Designing a nanobody against the ribonuclease P protein component

How does a protein grip a surface where oily side chains lie among lysines and arginines? Nonpolar groups need shielding from water, while buried charges and backbone amides need partners. This is the problem posed by our target, the ribonuclease P protein component from Gammaproteobacteria.

Target sequence: MPVKQAFSSEVRLLTADDFTQVFQNGCCKAGDNAFLLLARHNQLEQPRLGLVIAKKQLKRAVDRNRVKRIARESFRHQLQALAGVDVVVLCRSGAFGLDKAEIRHHMNRLFDKIVRLNNP

Starting nanobody sequence: EVQLLESGGGLVQPGGSLRLSCAASGRTGPLLLMGWFRQAPGKGREFVATIIWIVDRTYYGDSVKGRFTISRDNSKNTAYLQMNSLRAEDTAVYYCAAIAEDDSYISINGILEYWGQGTQVTVSS

Folding the sequences together gives this model.
Amino acid sequence: MPVKQAFSSEVRLLTADDFTQVFQNGCCKAGDNAFLLLARHNQLEQPRLGLVIAKKQLKRAVDRNRVKRIARESFRHQLQALAGVDVVVLCRSGAFGLDKAEIRHHMNRLFDKIVRLNNP
Amino acid sequence: EVQLLESGGGLVQPGGSLRLSCAASGRTGPLLLMGWFRQAPGKGREFVATIIWIVDRTYYGDSVKGRFTISRDNSKNTAYLQMNSLRAEDTAVYYCAAIAEDDSYISINGILEYWGQGTQVTVSS
Repeated sequence: MPVKQAFSSEVRLLTADDFTQVFQNGCCKAGDNAFLLLARHNQLEQPRLGLVIAKKQLKRAVDRNRVKRIARESFRHQLQALAGVDVVVLCRSGAFGLDKAEIRHHMNRLFDKIVRLNNP
Repeated sequence: EVQLLESGGGLVQPGGSLRLSCAASGRTGPLLLMGWFRQAPGKGREFVATIIWIVDRTYYGDSVKGRFTISRDNSKNTAYLQMNSLRAEDTAVYYCAAIAEDDSYISINGILEYWGQGTQVTVSS
């Protein structure tokens, strides 16, 4: 029972259709110069997270993995507040060169905005 | 503000091909996402395809997978929808939609900010 913040397949957008549902039925978005979060209501009890981070945006694998890990951490800490919401994270040009603390600041702030937009 | 202009619609026989274009213009930076939706008479709007602009990643609706291809031309700020093996059920008005770089990133009325006026595609024998 110690792993209460694990990132399992139940909270991932896994298929192209999962991502398509966010693009087709998106309800809200929040972003800044580094990231854009797109959201939809998913009719599930669990939230789900999808990531769109390509080599063209962040050439080094270590940088891509850092963004992915921090996005997942921020998402995991909001599981209850994001219940029933699918979120797609898009990386933007402003993400280049950010360190770990900066990435975390952006992600936490944007996930908080998504929570607020879905829990008025 | 971004304006989207669709073109390339028309009448085609089943099995035929058409290429739609969606040109983005106006006061804005680069696009983030552009996509195509369609609406047949008496039906709701259906997702067709989207391209995430900067990463050149594409997604397709189930009804068009393998037949339609979305692409982009950065120099023209234009997305294309190549439609092959057209069927009668593809008859619809096709709309382009986009998310562009701008100062406002907060929305509660959906994720797509800009919509074109549509172009008619008719597939009939």

Residues are numbered sequentially along each chain, not by an antibody convention. Every structure and every shift in binding described here is computed, with no measurement to confirm it. Each mutant is made from the running best and compared with it, beginning with the starting nanobody.

1. What happens with glutamine in place of Ile99, in the binder's CDR3 loop? The mutant comes out far behind in the prediction. Isoleucine only grazes the target's Lys29, Leu36 and Leu38, yet with glutamine the complex cannot be modelled reliably. A nonpolar side chain may be needed here to support the loop, though the new contacts are too uncertain to tell.

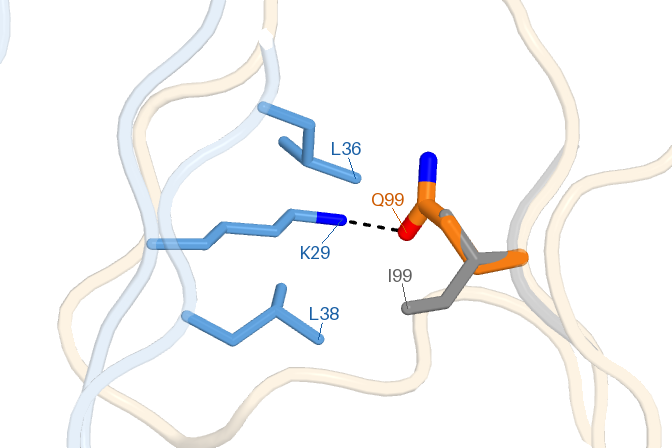
Glutamine in place of Ile99 near the target's Lys29, Leu36 and Leu38, with the old side chain gray, the new one orange and target residues blue. In every panel, a dashed line is a polar contact in that particular model; only those that persist from model to model count as bonds in the text.

2. What about aspartate in place of Glu113, also in CDR3? This is a predicted gain, and the mutant becomes the running best. Both acids form a salt bridge with the target's Lys29, and the binder's framework residue Phe47 now also meets the target's Phe23. The shorter acid may hold the same charge pair with less flexibility to lose.

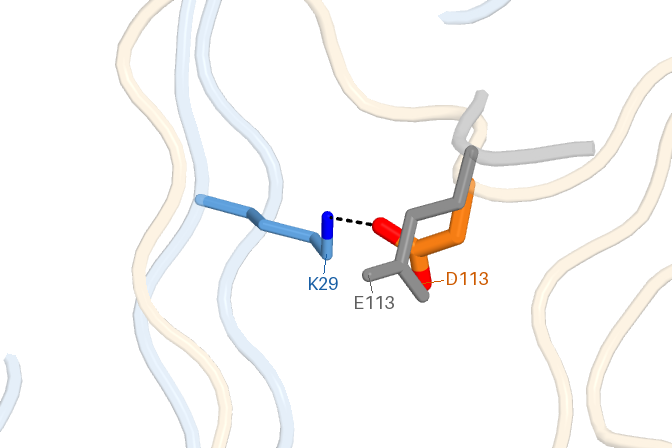
Aspartate in place of Glu113, beside the target's Lys29.

3. How does leucine fare in place of Gly110 in CDR3? It is predicted to weaken binding. Glycine makes a backbone hydrogen bond to the backbone of the target's Cys27, whereas leucine loses that bond and merely brushes Cys27 and Lys29. A side chain probably obstructs the close approach of the main chains.

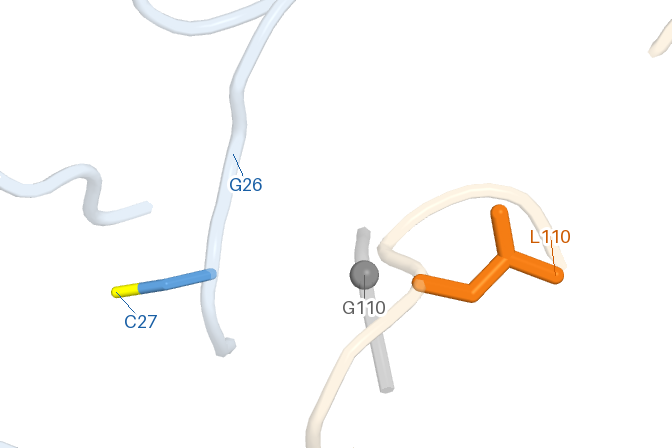
Leucine in place of Gly110, with the target's Gly26 and Cys27.

4. What does tryptophan do in place of Leu32 in CDR1? The result is a predicted loss. Leucine rests against the target's Arg92, and tryptophan reaches Leu36 and Cys91 as well. However, the binder's Phe47 leaves the target's Phe23, and its Tyr105 no longer lies against Arg92. The large ring seems to win its contacts at the expense of others.

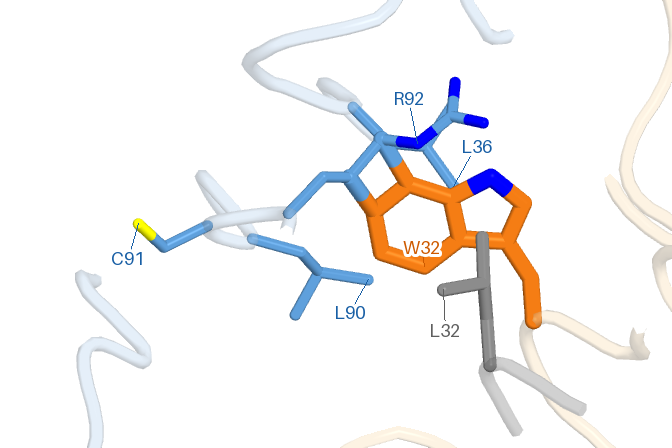
Tryptophan in place of Leu32, among the target's Leu36, Leu90, Cys91 and Arg92.

5. And aspartate in place of Ser107 in CDR3? It comes out behind in the prediction. Serine nestles against the target's Lys29, and their backbones are hydrogen bonded. Aspartate keeps only a faint contact, and the binder's Tyr105 loses its hold on the target's Gly31 and its packing against Arg92. An acid near a lysine sounds attractive, but backbone fit appears to matter more here.

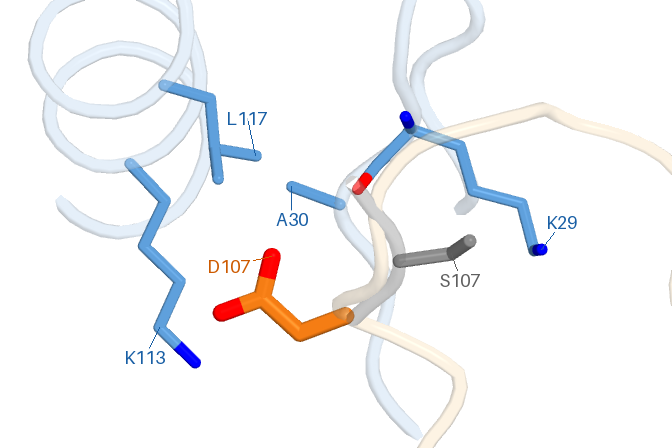
Aspartate in place of Ser107 near the target's Lys29, Ala30, Lys113 and Leu117, with the old binder overlaid on the new pose.

6. What follows from leucine in place of Ile111 in CDR3? Binding is predicted to weaken. Isoleucine fits against the target's Phe23, Gly26, Cys28 and Leu38, with a backbone hydrogen bond to Lys29. Leucine keeps all of this except Phe23. Since these residues are isomers, the likely cause is where the side chain branches.

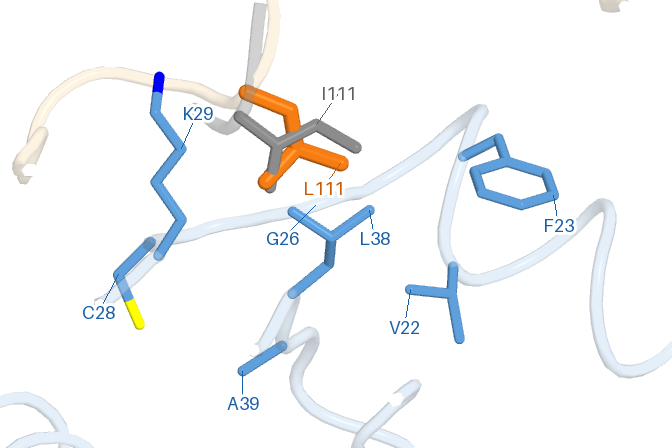
Leucine in place of Ile111, surrounded by the target's Val22, Phe23, Gly26, Cys28, Lys29, Leu38 and Ala39.

7. How does the design respond to threonine in place of Ile106 in CDR3? The mutant comes out ahead in the prediction and is carried forward. Isoleucine touches the target's Lys113 and Leu117, and threonine only Leu117. Elsewhere, the binder's Leu32 reaches the target's Leu36, and its Arg57 reaches the target's Val52. The smaller side chain may let the nanobody settle more closely.

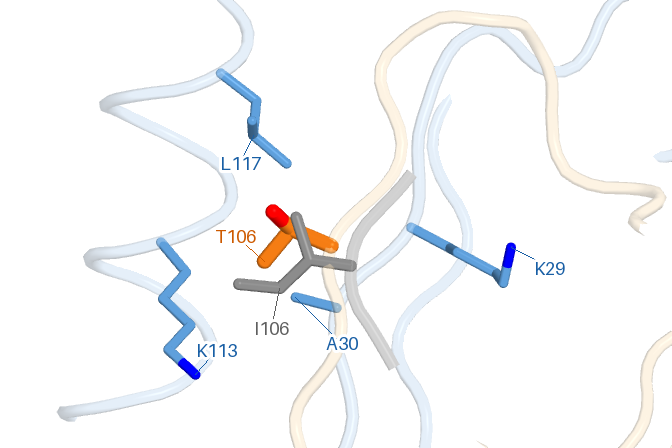
Threonine in place of Ile106, with the target's Lys29, Ala30, Lys113 and Leu117.

8. What if aspartates go in place of both Thr106 and Gly110? Together they give a predicted loss. The binder's Asp110 forms a salt bridge with the target's Lys113, but its backbone bond to Cys27 is gone, position 106 lets go of the target's Leu117, and the nanobody sits differently. Neither replacement can be blamed alone, and the new charge pair apparently cannot compensate.

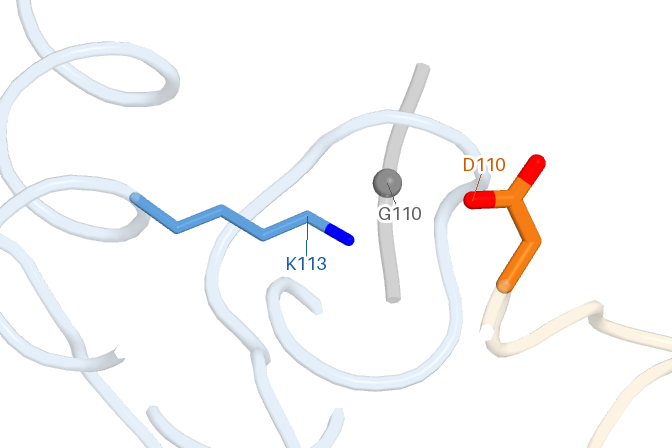
Aspartate in place of Gly110 near the target's Lys113, with the old binder overlaid on the new pose.

9. What comes of alanine in place of Val55 in CDR2, together with asparagine in place of Asp102 in CDR3? The pair is predicted to strengthen binding, and both join the running best. Valine leans on the target's Ala54 and Gln57, while alanine only skims that region. Position 102 has no lasting target contact either way. The binder's Asp56 now lies against the target's Lys56, and its Tyr105 meets the target's Leu36 as Leu32 withdraws. These shifts may help, but the credit cannot be divided between the replacements.

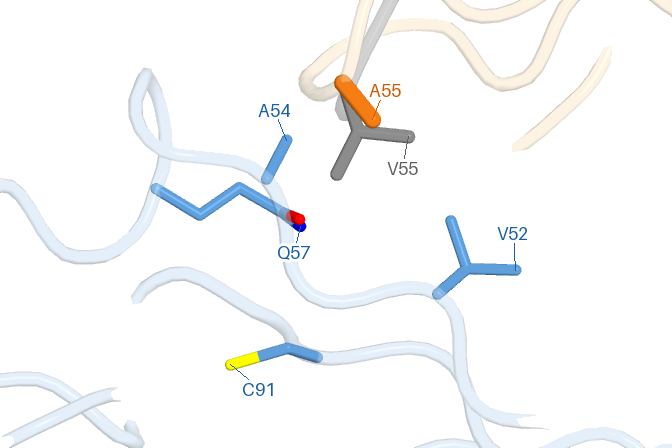
Alanine in place of Val55, near the target's Val52, Ala54, Gln57 and Cys91.

10. What is the effect of proline in place of Ala100 in CDR3? The prediction puts it behind. Neither residue stays in touch with the target. The binder's Glu101 gains a backbone hydrogen bond to the target's Arg92, but its Asp56 loses both packing and a salt bridge with the target's Lys56. Proline restricts the backbone, so it may act by reshaping the loop.

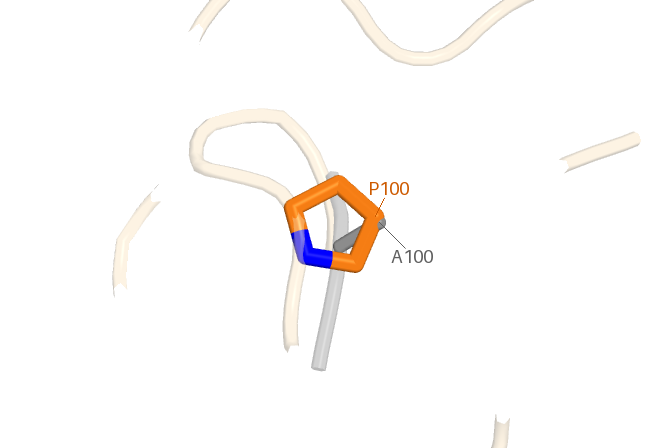
Proline in place of Ala100, with no target residue close enough to draw.

11. What happens in CDR3 with leucine in place of Ile99, threonine in place of Glu101, isoleucine in place of Thr106 and asparagine in place of Ser107? The combination is predicted to weaken binding. Position 99 trades the target's Leu36 for Lys29, position 101 gives up its salt bridge with Arg92, and position 106 stays on Leu117. Asn107 loses the backbone bond to Lys29, as aspartate did. That recurring loss is suggestive, although no replacement is isolated here.

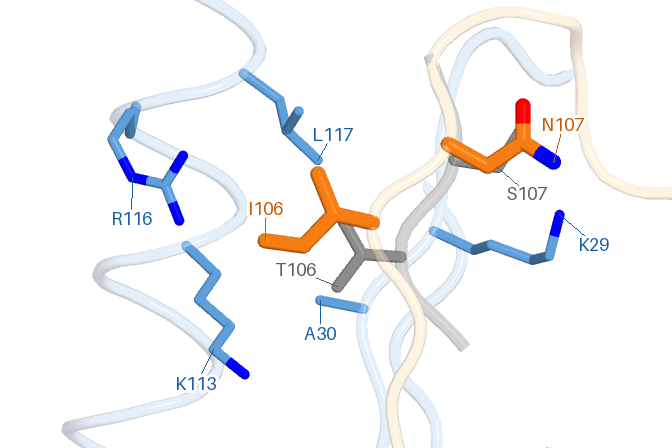
Asparagine in place of Ser107 and isoleucine in place of Thr106, with the target's Lys29, Ala30, Lys113, Arg116 and Leu117.

12. How does glutamine do in place of Ile111? It brings a large predicted loss. Isoleucine's contacts with the target's Phe23, Gly26, Cys28 and Leu38 vanish, as does its backbone bond to Lys29, which glutamine scarcely reaches. The binder's Arg45 and Phe47 also lose their hydrogen bonds to the target's Gln24. Taken with the leucine mutant, this suggests a pocket that selects for both nonpolar character and shape.

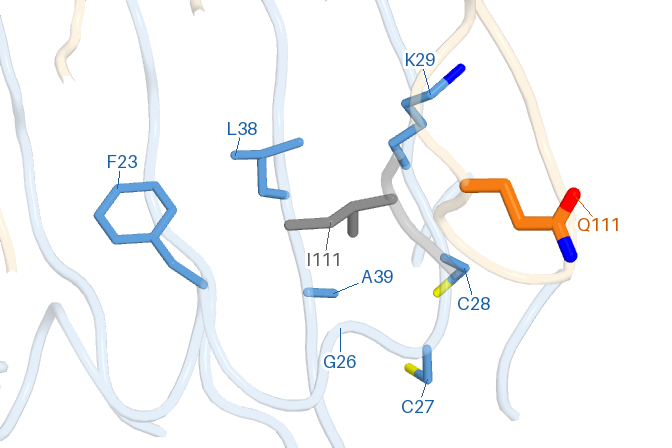
Glutamine in place of Ile111, with the target's Phe23, Gly26, Cys27, Cys28, Lys29, Leu38 and Ala39.

13. What about proline in place of Ile108 in CDR3? Predicted binding is essentially unchanged, and the running best keeps its isoleucine. That side chain rests on the target's Leu117, whereas proline lightly touches Cys27, Cys28 and Leu117. This contact seems to contribute little that proline cannot supply.

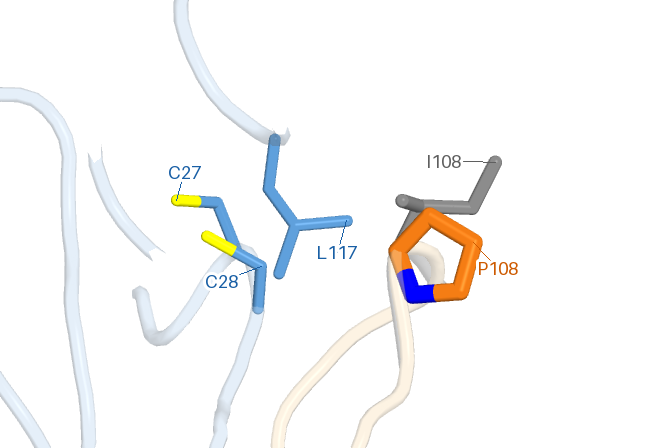
Proline in place of Ile108, near the target's Cys27, Cys28 and Leu117.

14. Where does serine in place of Ile54, in CDR2, leave the design? It falls behind in the prediction. Both side chains contact the target's Gln57, so the local contact does not explain the result. Farther away, the binder's Arg45 and Phe47 lose their bonds to the target's Gln24, and its Asp56 stops packing against the target's Lys56. Isoleucine's bulk may help position the nanobody.

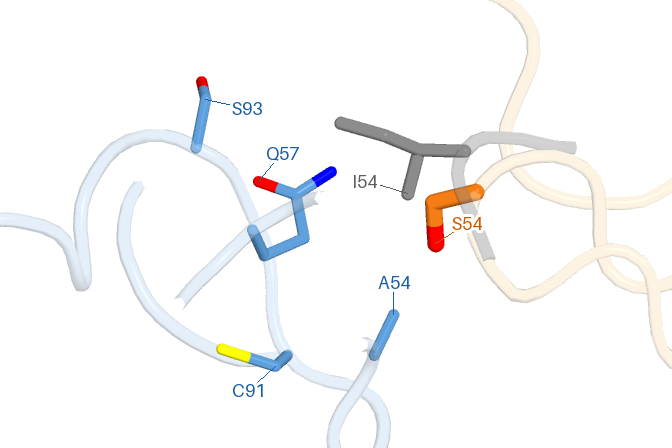
Serine in place of Ile54, with the target's Ala54, Gln57, Cys91 and Ser93.

15. What does asparagine do in place of Gly110? This is a predicted loss. The backbone bond from position 110 to the target's Cys27 disappears, and the binder's Asn109 makes one instead. The binder's Ser107 gains a hydrogen bond to the target's Lys29 but loses its packing there, and its Asp56 parts from the target's Lys56. Leucine, aspartate and asparagine all lose glycine's bond, which suggests that this spot has little tolerance for a side chain.

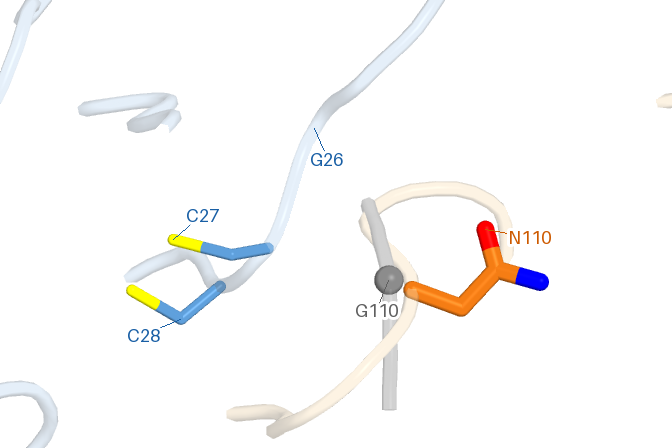
Asparagine in place of Gly110, beside the target's Gly26, Cys27 and Cys28.

16. What results from valine in place of Leu33 and alanine in place of Met34 in CDR1, with leucine in place of Ile52 in CDR2 and serine in place of Tyr105 in CDR3? The mutant comes out ahead in the prediction and becomes the running best. Position 33 gives up the target's Phe23, but Leu52 picks it up while keeping the target's Val52 and Leu90. Position 34 makes no persistent target contact before or after. Ser105 sheds tyrosine's packing against the target's Leu36 and Arg92, yet retains the Gly31 contact and a hydrogen bond to Arg92. The binder's Glu101 gains hydrogen bonds to the target's Arg92 and Ser93, while the framework bonds to Gln24 are lost. Smaller side chains may allow a better fit, but the gain belongs to the set.

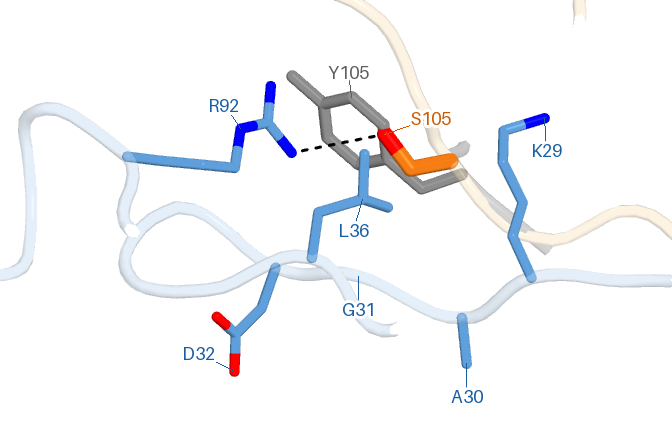
Serine in place of Tyr105, with the target's Lys29, Ala30, Gly31, Asp32, Leu36 and Arg92.

That mutant is the overall best. It carries Val33, Ala34, Leu52, Ala55, Asn102, Ser105, Thr106 and Asp113, has a confidently modelled interface, and is predicted to bind far more strongly than the starting nanobody.

Final sequence: EVQLLESGGGLVQPGGSLRLSCAASGRTGPLLVAGWFRQAPGKGREFVATILWIADRTYYGDSVKGRFTISRDNSKNTAYLQMNSLRAEDTAVYYCAAIAENDSSTSINGILDYWGQGTQVTVSS

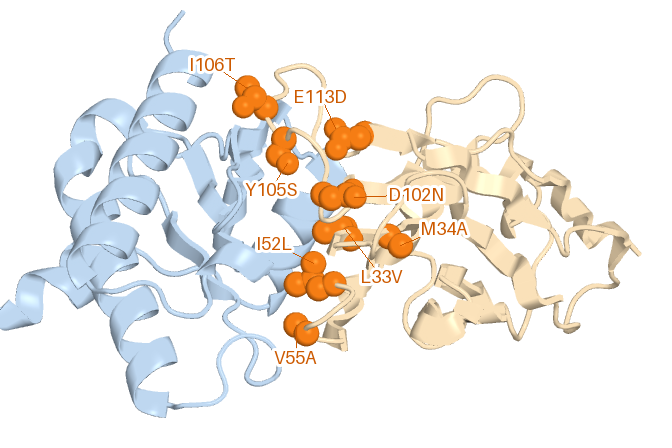
The final complex, with the target pale blue, the binder pale orange and side chains that differ from the start shown as orange spheres.

So what does this target want from a binder? The predictions favor nonpolar cover for the target's Phe23, supplied by the binder's Phe47, Leu52, Tyr59 and especially Ile111, with isoleucine also kept at binder positions 54 and 99. They favor backbone pairing with the target's strand at Cys27 and Lys29, through glycine at 110 and serine at 107. Around that core, they favor a short acid at 113 for the target's Lys29, threonine at 106 against Leu117, and hydrogen bonding partners at 101 and 105 for the Arg92 and Ser93 region. They disfavor glutamine at 99 or 111, tryptophan at 32, proline at 100, the side chains tried at 110, and acids that approach a lysine at the cost of backbone pairing.